# Antibody Fv variants against an HTH cro/C1-type domain-containing protein

A glycine, set in a short loop between two helices, lay at the heart of the site on this target, an HTH cro/C1-type domain-containing protein. All structures were computed, and every outcome is a prediction drawn from a modelled interface rather than a measurement.

Target sequence: MNANQVRQYRQIKGWSQQELAQRIEVARQTINLIENNRYNPTLLLCIKLAHALDTDLNSLFWQGNEHEQITE

Starting Fv: VH: QVQLQQSGPRLVRPSQTLSLTCAISGDSASLTSKPSSWIRQSPSRGLEWLGRTYLVNRWRNYYAVSVKSRITVNPDTSRNQFTLQLNSVTPEDTALYYCARVTVDPDTDRLEFYWGQGTLVTVSS VL: QSALTQPASVSGSPGQSITISCTGTSSDGEHFNLISWYQQHPDKAPKVLLYDDSERASGVSSRFSGSKSGNTASLTISGLQAEDQADYHCSSDTSNNFYVFGGGTKLTVL

Here is the predicted structure of the unmutated complex.
């Protein structure tokens, strides 16, 4: 699965996984799976993550795209 | 470890601006990687969160409604410090002011909390 | 009025267990989010005891435990000791990235 920046952005906000999970109304384990690239979130969940973390979808999900790393 | 050292005047006259500085030092103590907060404490209002700042694409500031019209938190990345400015102070702003930070341990994902030593600011003529 | 209500004081004897409550508004409960607890001795900064309702901060004794049910959170101190005499504060985040503190509770160890 593609890497993402959810953990990095959550840590910048000083939030635990449980705090992020509660704000977007999922289980803490769901956040853990997303951060470890074991769960592919729905588009709606990705949008909730971007809003909660004060960023956008590209910042969270595009920069971890393996396609971009290969072209370098 | 991370240490927060506060500085600033302890006496401010009414209608002037209160300015306090919090310098961050220690291992991995970057201002830009973690949120920074100001809290104050007075006998009449107890602990009162004033605001926080952090950098996500741009500096983000969240201020308590009670002070939003008068408060600014200014980061200074070159000196690794942040400054509280509170304009148009009155005696009601007399309090013990703290700066604080929370960090997330990258290995355990546990929160770590750091507080400055506190600065008692008196607003009086 | 504070959004979080704590008793003004509680007391207990050494060795006993005590509980300090923190109650949010009763509107819908969704604005009574993750609760943190702070211990504050005279002339010192607050020290975080618990965050995320029940998670102990580093170095905090297992005598301190937390729980939350509905709009009420509780800090329980077991095996009460003289040095536990302090002020205790709760706090909550709100849905708008703001934080609020309770009014504080003075614990007296008799």
């Amino acid at each position: 699965m593609n890497a993402n920046q959810v953990r990095q952005y959550r840590q910048i906000k000083g939030w635990s996984q449980q705090e992020l999970a509660q704000r977007i109304e999922v289980a803490r384990q769901t956040i853990n799976l997303i951060e470890n690239n074991r769960y592919n979130p729905t588009l709606l969940l990705c949008i909730k993550l971007a809003h909660a973390l004060d960023t956008d979808l590209n910042s969270l999900f595009w920069q971890g795209n393996e396609h971009e790393q290969i072209t370098e | 470890q991370v240490q927060l050292q506060q500085s600033g005047p302890r006496l401010v006259r009414p209608s002037q601006t209160l300015s306090l500085t919090c310098a961050i030092s220690g291992d991995s103590a970057s201002l830009t990687s973690k949120p920074s907060s100001w809290i104050r404490q007075s006998p009449s209002r107890g602990l009162e969160w004033l605001g926080r700042t952090y950098l996500v694409n741009r500096w983000r500031n969240y201020y308590a409604v009670s002070v939003k019209s008068r408060i600014t938190v200014n980061p200074d990345t070159s000196r690794n410090q942040f400054t509280l400015q509170l304009n148009s102070v009155t005696p009601e702003d007399t309090a013990l002011y703290y700066c604080a930070r929370v960090t997330v341990d990258p290995d355990t994902d546990r929160l770590e909390f750091y507080w400055g030593q506190g600065t008692l600011v008196t607003v009086s003529s | 009025q504070s959004a979080l209500t704590q008793p003004a004081s509680v007391s207990g004897s050494p060795g006993q267990s005590i509980t300090i409550s923190c109650t949010g508004t009763s509107s819908d409960g969704e604005h009574f989010n993750l609760i943190s607890w702070y211990q504050q001795h005279p002339d010192k900064a607050p020290k975080v005891l618990l965050y995320d309702d029940s998670e102990r901060a580093s170095g905090v004794s297992s005598r301190f435990s937390g729980s939350k049910s509905g709009n009420t959170a509780s800090l329980t101190i077991s095996g009460l000791q003289a040095e536990d005499q302090a002020d205790y504060h709760c706090s909550s985040d709100t849905s708008n990235n703001f934080y609020v503190f309770g009014g504080g509770t003075k614990l007296t160890v008799l």

Residues are numbered sequentially along each chain, not by an antibody scheme. In the starting design, heavy P35, V102 and V104 surrounded that glycine, target G14. CDR-H2 reached target Y9, K13, D54 and T55, and heavy D109 paired with target R10. The light chain covered target S16 and the helix bearing Q18, E19, Q22 and R23. Each variant was built on, and compared with, the best design so far, called the template.

1. Light D52H ranked worse than the template. The CDR-L2 aspartate had hydrogen-bonded to target S16 and rested against target Q18. Histidine kept the S16 bond and added one to target E19, but both it and light L34 lost their packing against Q18. That loss may have outweighed the new bond and the contacts CDR-H3 gained with target W15 and Q17.

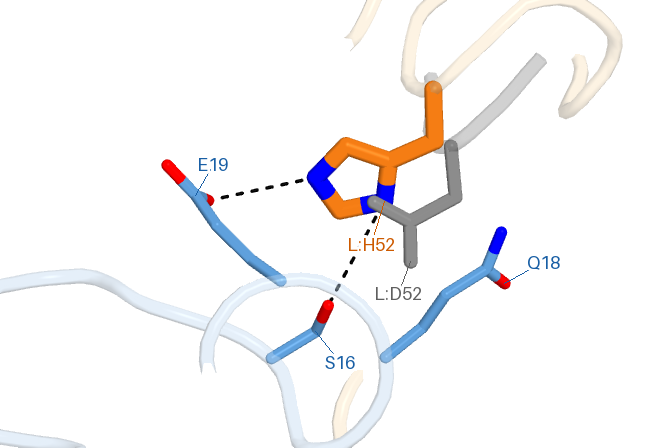
Light D52H beside target S16, Q18 and E19, with the old side chain in gray, the new one in orange and target residues in blue. Dashes in these pictures mark polar contacts in a single prediction; a bond that most other predictions lack is treated as absent in the text.

2. With light D52I, the modelled interface deteriorated. Isoleucine lay against target Q18 and E19 but could not hydrogen-bond to target S16, and light L34 again parted from Q18. Taken with the histidine result, this suggested that a compact polar side chain suited the position, and the aspartate stayed.

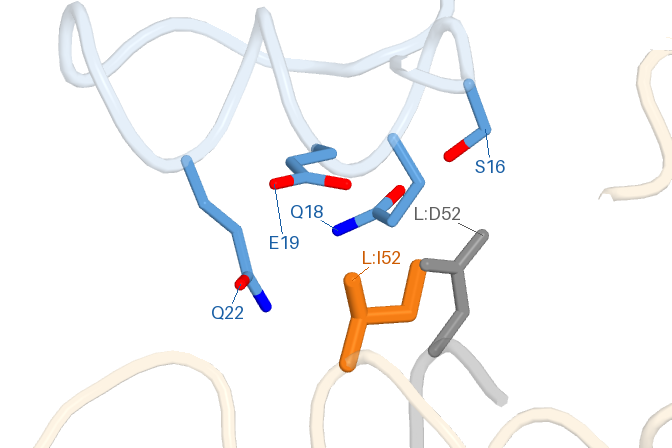
Light D52I with target S16, Q18, E19 and Q22.

3. Heavy L111H was expected to reduce affinity. Both side chains touched target S16 from CDR-H3, but with histidine, heavy Y62 lost its hydrogen bond to target D54 and light D52 lost contact with target Q18. The rigid, polar ring may have shifted how the Fv sat, and leucine was retained.

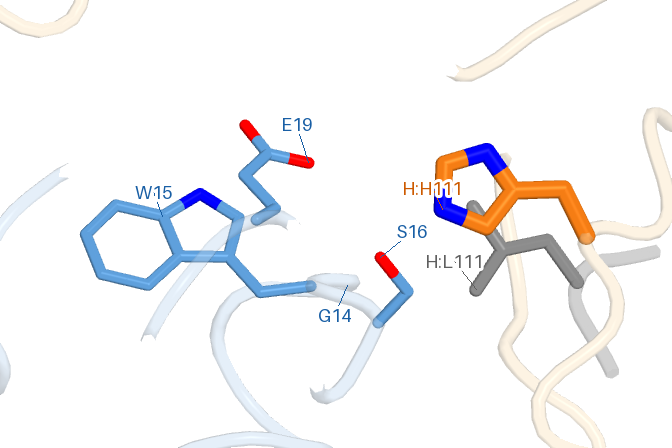
Heavy L111H near target G14, W15, S16 and E19.

4. Heavy N57D ranked about level with the template and was not carried forward. The CDR-H2 asparagine had hydrogen-bonded to target T55, whereas aspartate only grazed target D54. Heavy D109 meanwhile gained contact with target Q17, so the T55 bond was probably either minor or compensated.

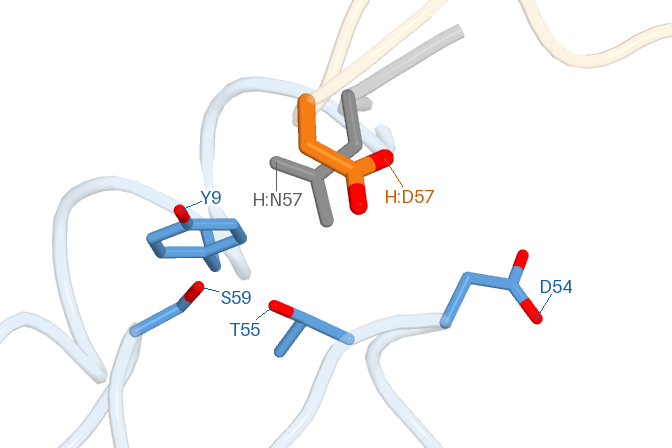
Heavy N57D among target Y9, D54, T55 and S59.

5. Heavy D109H ranked far worse. The CDR-H3 aspartate had formed a salt bridge with target R10, despite lying near the similarly charged target E35. The histidine variant could not be placed reliably on the target, so its contacts were unknown. Losing the negative charge opposite R10 was the likeliest cause.

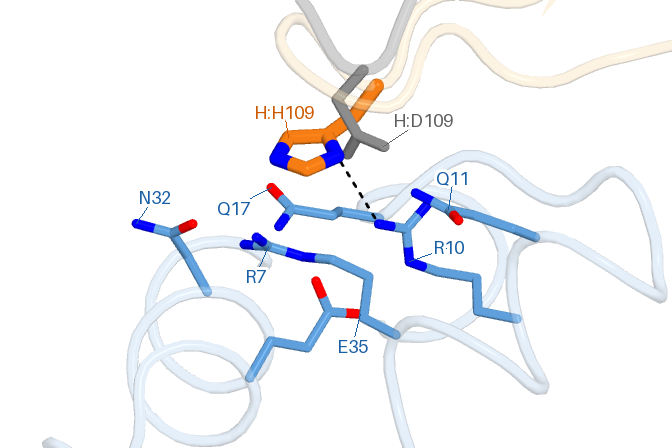
Heavy D109H with target R7, R10, Q11, Q17, N32 and E35.

6. Heavy L55Y and V56S together left the modelled interface about as good as before, and neither was kept. Tyrosine, like leucine, only brushed target I12. Serine gave up the valine's packing against target Y9, while heavy Y54 settled onto target D54. The Y9 contact therefore seemed dispensable, at least in this pairing.

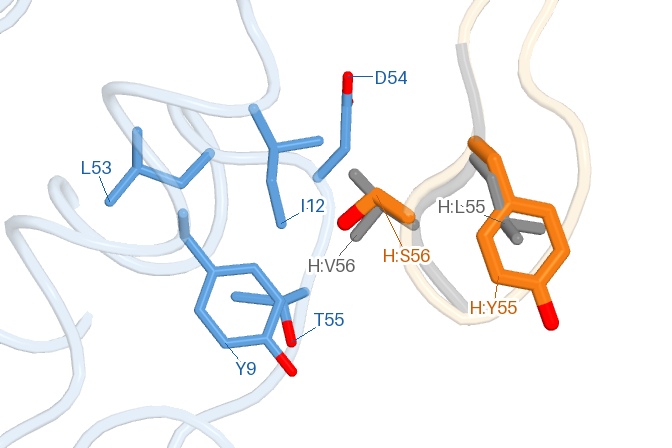
Heavy L55Y and V56S beside target Y9, I12, L53, D54 and T55.

7. The modelled interface deteriorated with light L34K. From CDR-L1, leucine had lain across target Q18, E19 and Q22. Lysine could in principle pair with E19, but modelling gave no dependable arrangement of the complex. A nonpolar side chain against the carbon stems of these polar residues may have been the better fit.

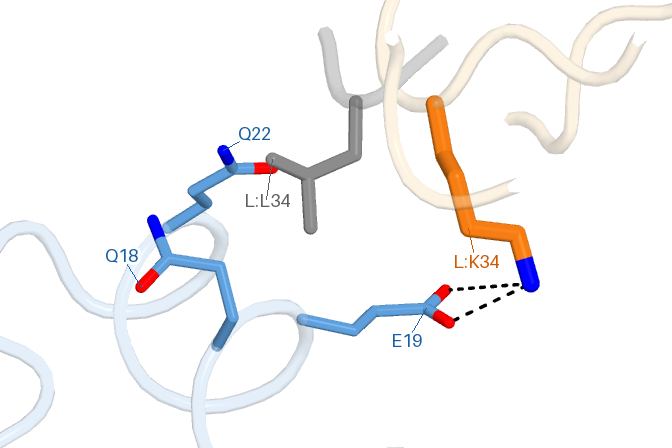
Light L34K facing target Q18, E19 and Q22.

8. Heavy R52H was expected to leave affinity essentially unchanged, so the template stood. The CDR-H2 arginine had donated a hydrogen bond to the backbone of target K13, and histidine made no lasting contact with the target. That bond apparently contributed little.

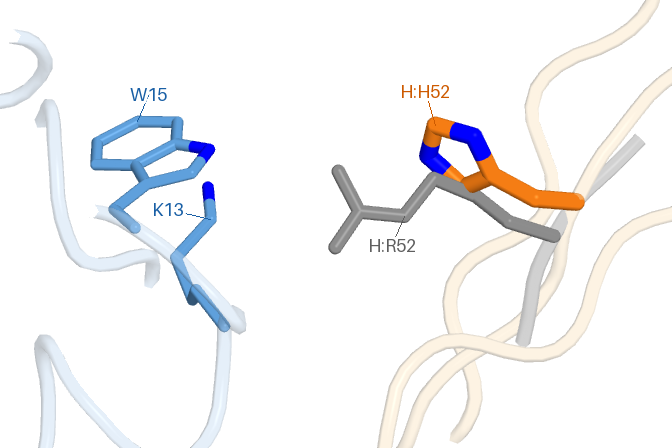
Heavy R52H near target K13 and W15.

9. With heavy P35V, the modelled interface deteriorated sharply. The CDR-H1 proline had sat against target K13 and G14, and the valine variant yielded no trustworthy complex. Glycine lets a partner come close to the backbone, and proline is compact and stiffens its own loop. A branched valine may have disturbed either the close fit or the loop's shape.

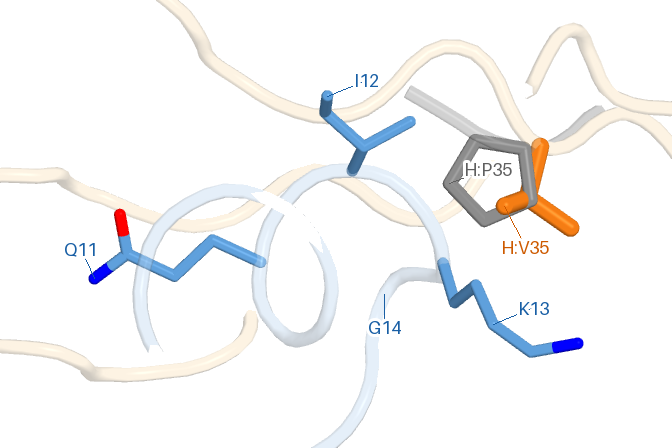
Heavy P35V with target Q11, I12, K13 and G14.

10. Heavy V56Y was expected to reduce affinity greatly. Valine had rested on target Y9, whereas with tyrosine the Fv's position on the target became uncertain. Since serine had been tolerated here alongside heavy L55Y, a lack of room for the ring was a more plausible reason than the loss of valine's contact.

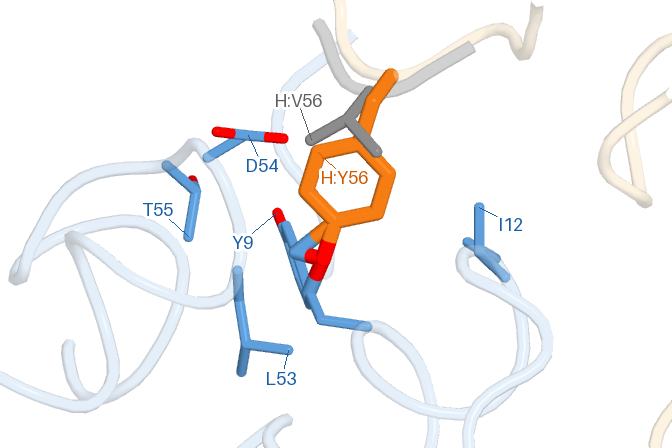
Heavy V56Y among target Y9, I12, L53, D54 and T55.

11. Heavy Y54W ranked worse. The CDR-H2 tyrosine had lain along target K13 and hydrogen-bonded to both K13 and target D54. Tryptophan preserved the packing but neither bond, and light D52 came close to the like charge of target E19. The tyrosine hydroxyl appeared more useful than a larger aromatic surface.

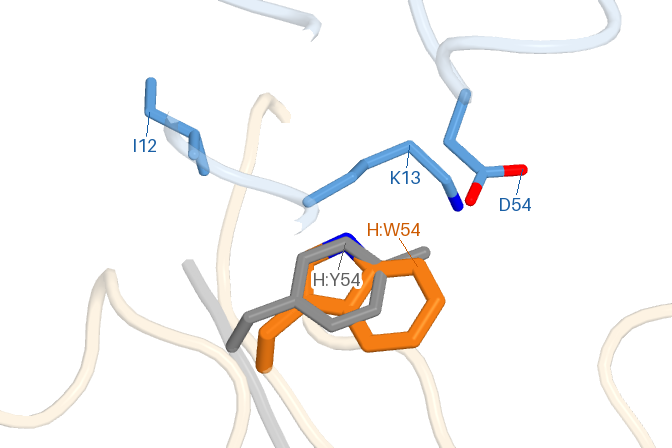
Heavy Y54W beside target I12, K13 and D54.

12. Light H31R ranked better and became the template. Neither histidine nor arginine held a persistent target contact from this CDR-L1 position. Elsewhere, heavy P35 gained packing against target I12, and heavy Y54 gained packing against target D54 while losing its hydrogen bond to target K13. These distant shifts did not clearly explain the improvement.

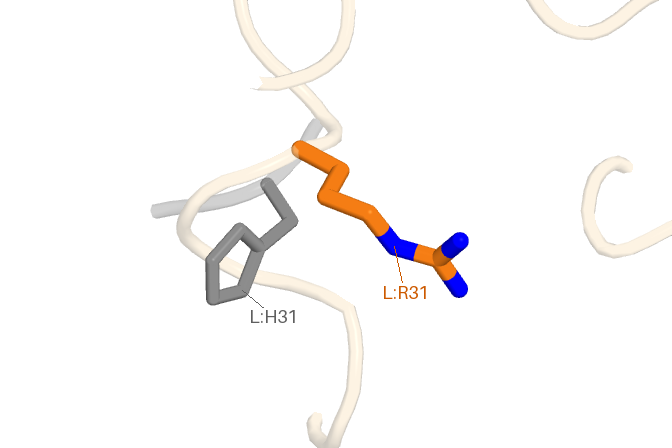
Light H31R, with no target residue close enough to be drawn.

13. Heavy P35A combined with heavy D105S was expected to reduce affinity, and both were dropped. Proline had fitted against target I12, K13 and G14, while alanine only skimmed I12 and K13. In CDR-H3, aspartate and serine alike scarcely reached target Q11. Heavy Y54 regained its bond to target K13 but lost packing against target I12 and D54. The missing proline was the more obvious suspect, although the substitutions were not tested separately.

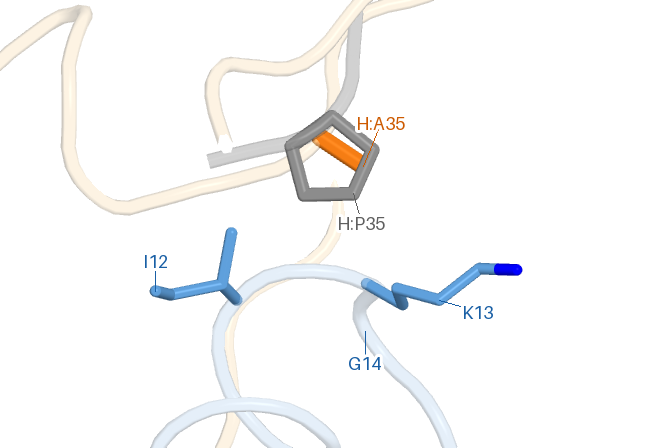
Heavy P35A with target I12, K13 and G14.

14. Heavy R52A ranked worse than the template. Alanine lost the bond to the backbone of target K13, but histidine had done so in the earlier template without penalty. Here, heavy P35 and Y54 also came away from target I12, and Y54 stopped packing against target D54, though it bonded to K13 again. Bulk at heavy position 52 may have helped support these neighbours.

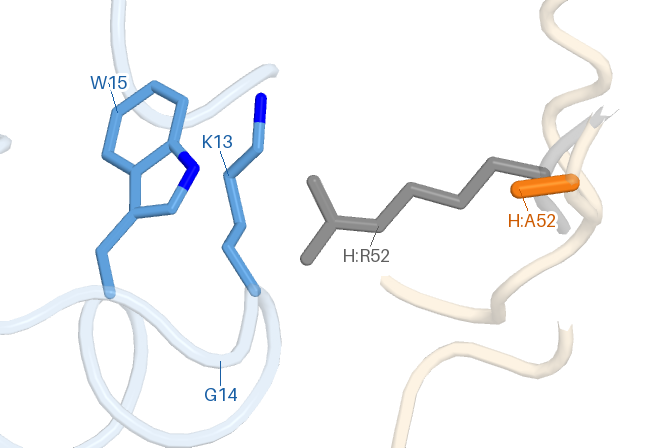
Heavy R52A near target K13, G14 and W15.

15. With heavy K34G and light F98L, the modelled interface improved, and both entered the template. The CDR-H1 position only brushed target I12 before and after, and the CDR-L3 position had no stable target contact in either form. Light N33 gained a hydrogen bond to target E19 and heavy Y54 recovered its bond to target K13, while heavy R52's backbone bond and the packing around target I12 were lost. The benefit was probably indirect, through loop shape, and could not be assigned to either substitution.

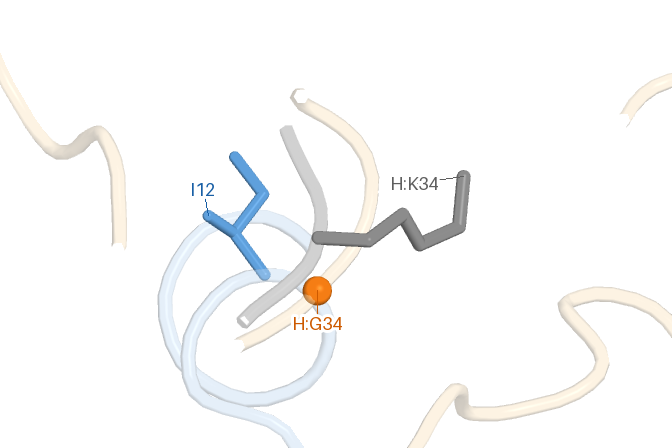
Heavy K34G beside target I12.

16. Light N33I was expected to enhance affinity and was kept. The CDR-L1 asparagine had lain against target E19 and R23 and hydrogen-bonded to E19. Isoleucine retained the packing without the bond. Light R31 now hydrogen-bonded to the backbone of target Q22 and R23, and light D52 no longer sat near the negative charge of E19. A nonpolar side chain may have seated the loop better along this helix.

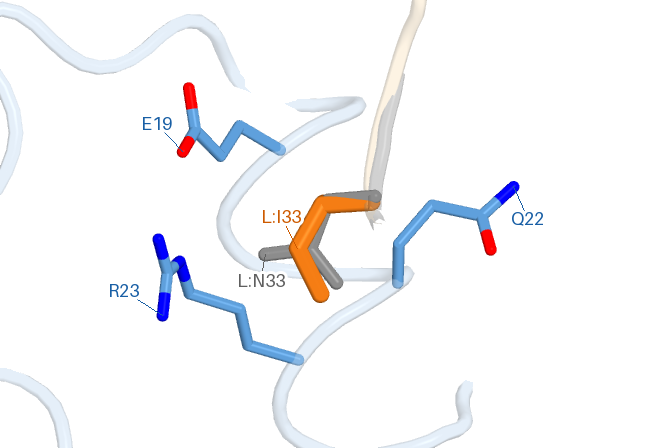
Light N33I facing target E19, Q22 and R23.

The best design overall was variant 16, carrying heavy K34G and light H31R, N33I and F98L. It ranked far better than the starting Fv, and its interface was predicted with confidence.

Final Fv: VH: QVQLQQSGPRLVRPSQTLSLTCAISGDSASLTSGPSSWIRQSPSRGLEWLGRTYLVNRWRNYYAVSVKSRITVNPDTSRNQFTLQLNSVTPEDTALYYCARVTVDPDTDRLEFYWGQGTLVTVSS VL: QSALTQPASVSGSPGQSITISCTGTSSDGERFILISWYQQHPDKAPKVLLYDDSERASGVSSRFSGSKSGNTASLTISGLQAEDQADYHCSSDTSNNLYVFGGGTKLTVL

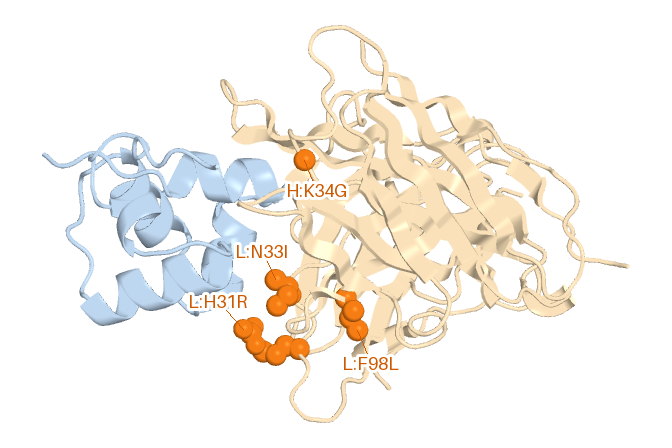
The whole final complex, with the target in pale blue, the binder in pale orange and side chains that differ from the start as orange spheres.

On the heavy chain, the predictions favored a close fit around target K13 and G14, flanked by polar anchors. That meant proline at heavy 35, tyrosine at heavy 54 to bond with target K13 and D54, aspartate at heavy 109 opposite target R10, and leucine at heavy 111 against target S16. Heavy 56 was best kept small, while heavy 52 seemed to need bulk more than a hydrogen bond.

On the light chain, they favored aliphatic side chains at light 33 and 34 across the target helix from Q18 to R23, arginine at light 31 within reach of its backbone, and aspartate at light 52 beside target S16. In the final model, light D93, T94 and N97 also held target R23, although those positions were never varied. Heavy G34 and light L98 were supported only as a pair.

The predictions weighed most strongly against histidine at heavy 109, valine at heavy 35 and tyrosine at heavy 56. They also disfavored lysine at light 34 and histidine at light 52, even though both looked like natural partners for target E19.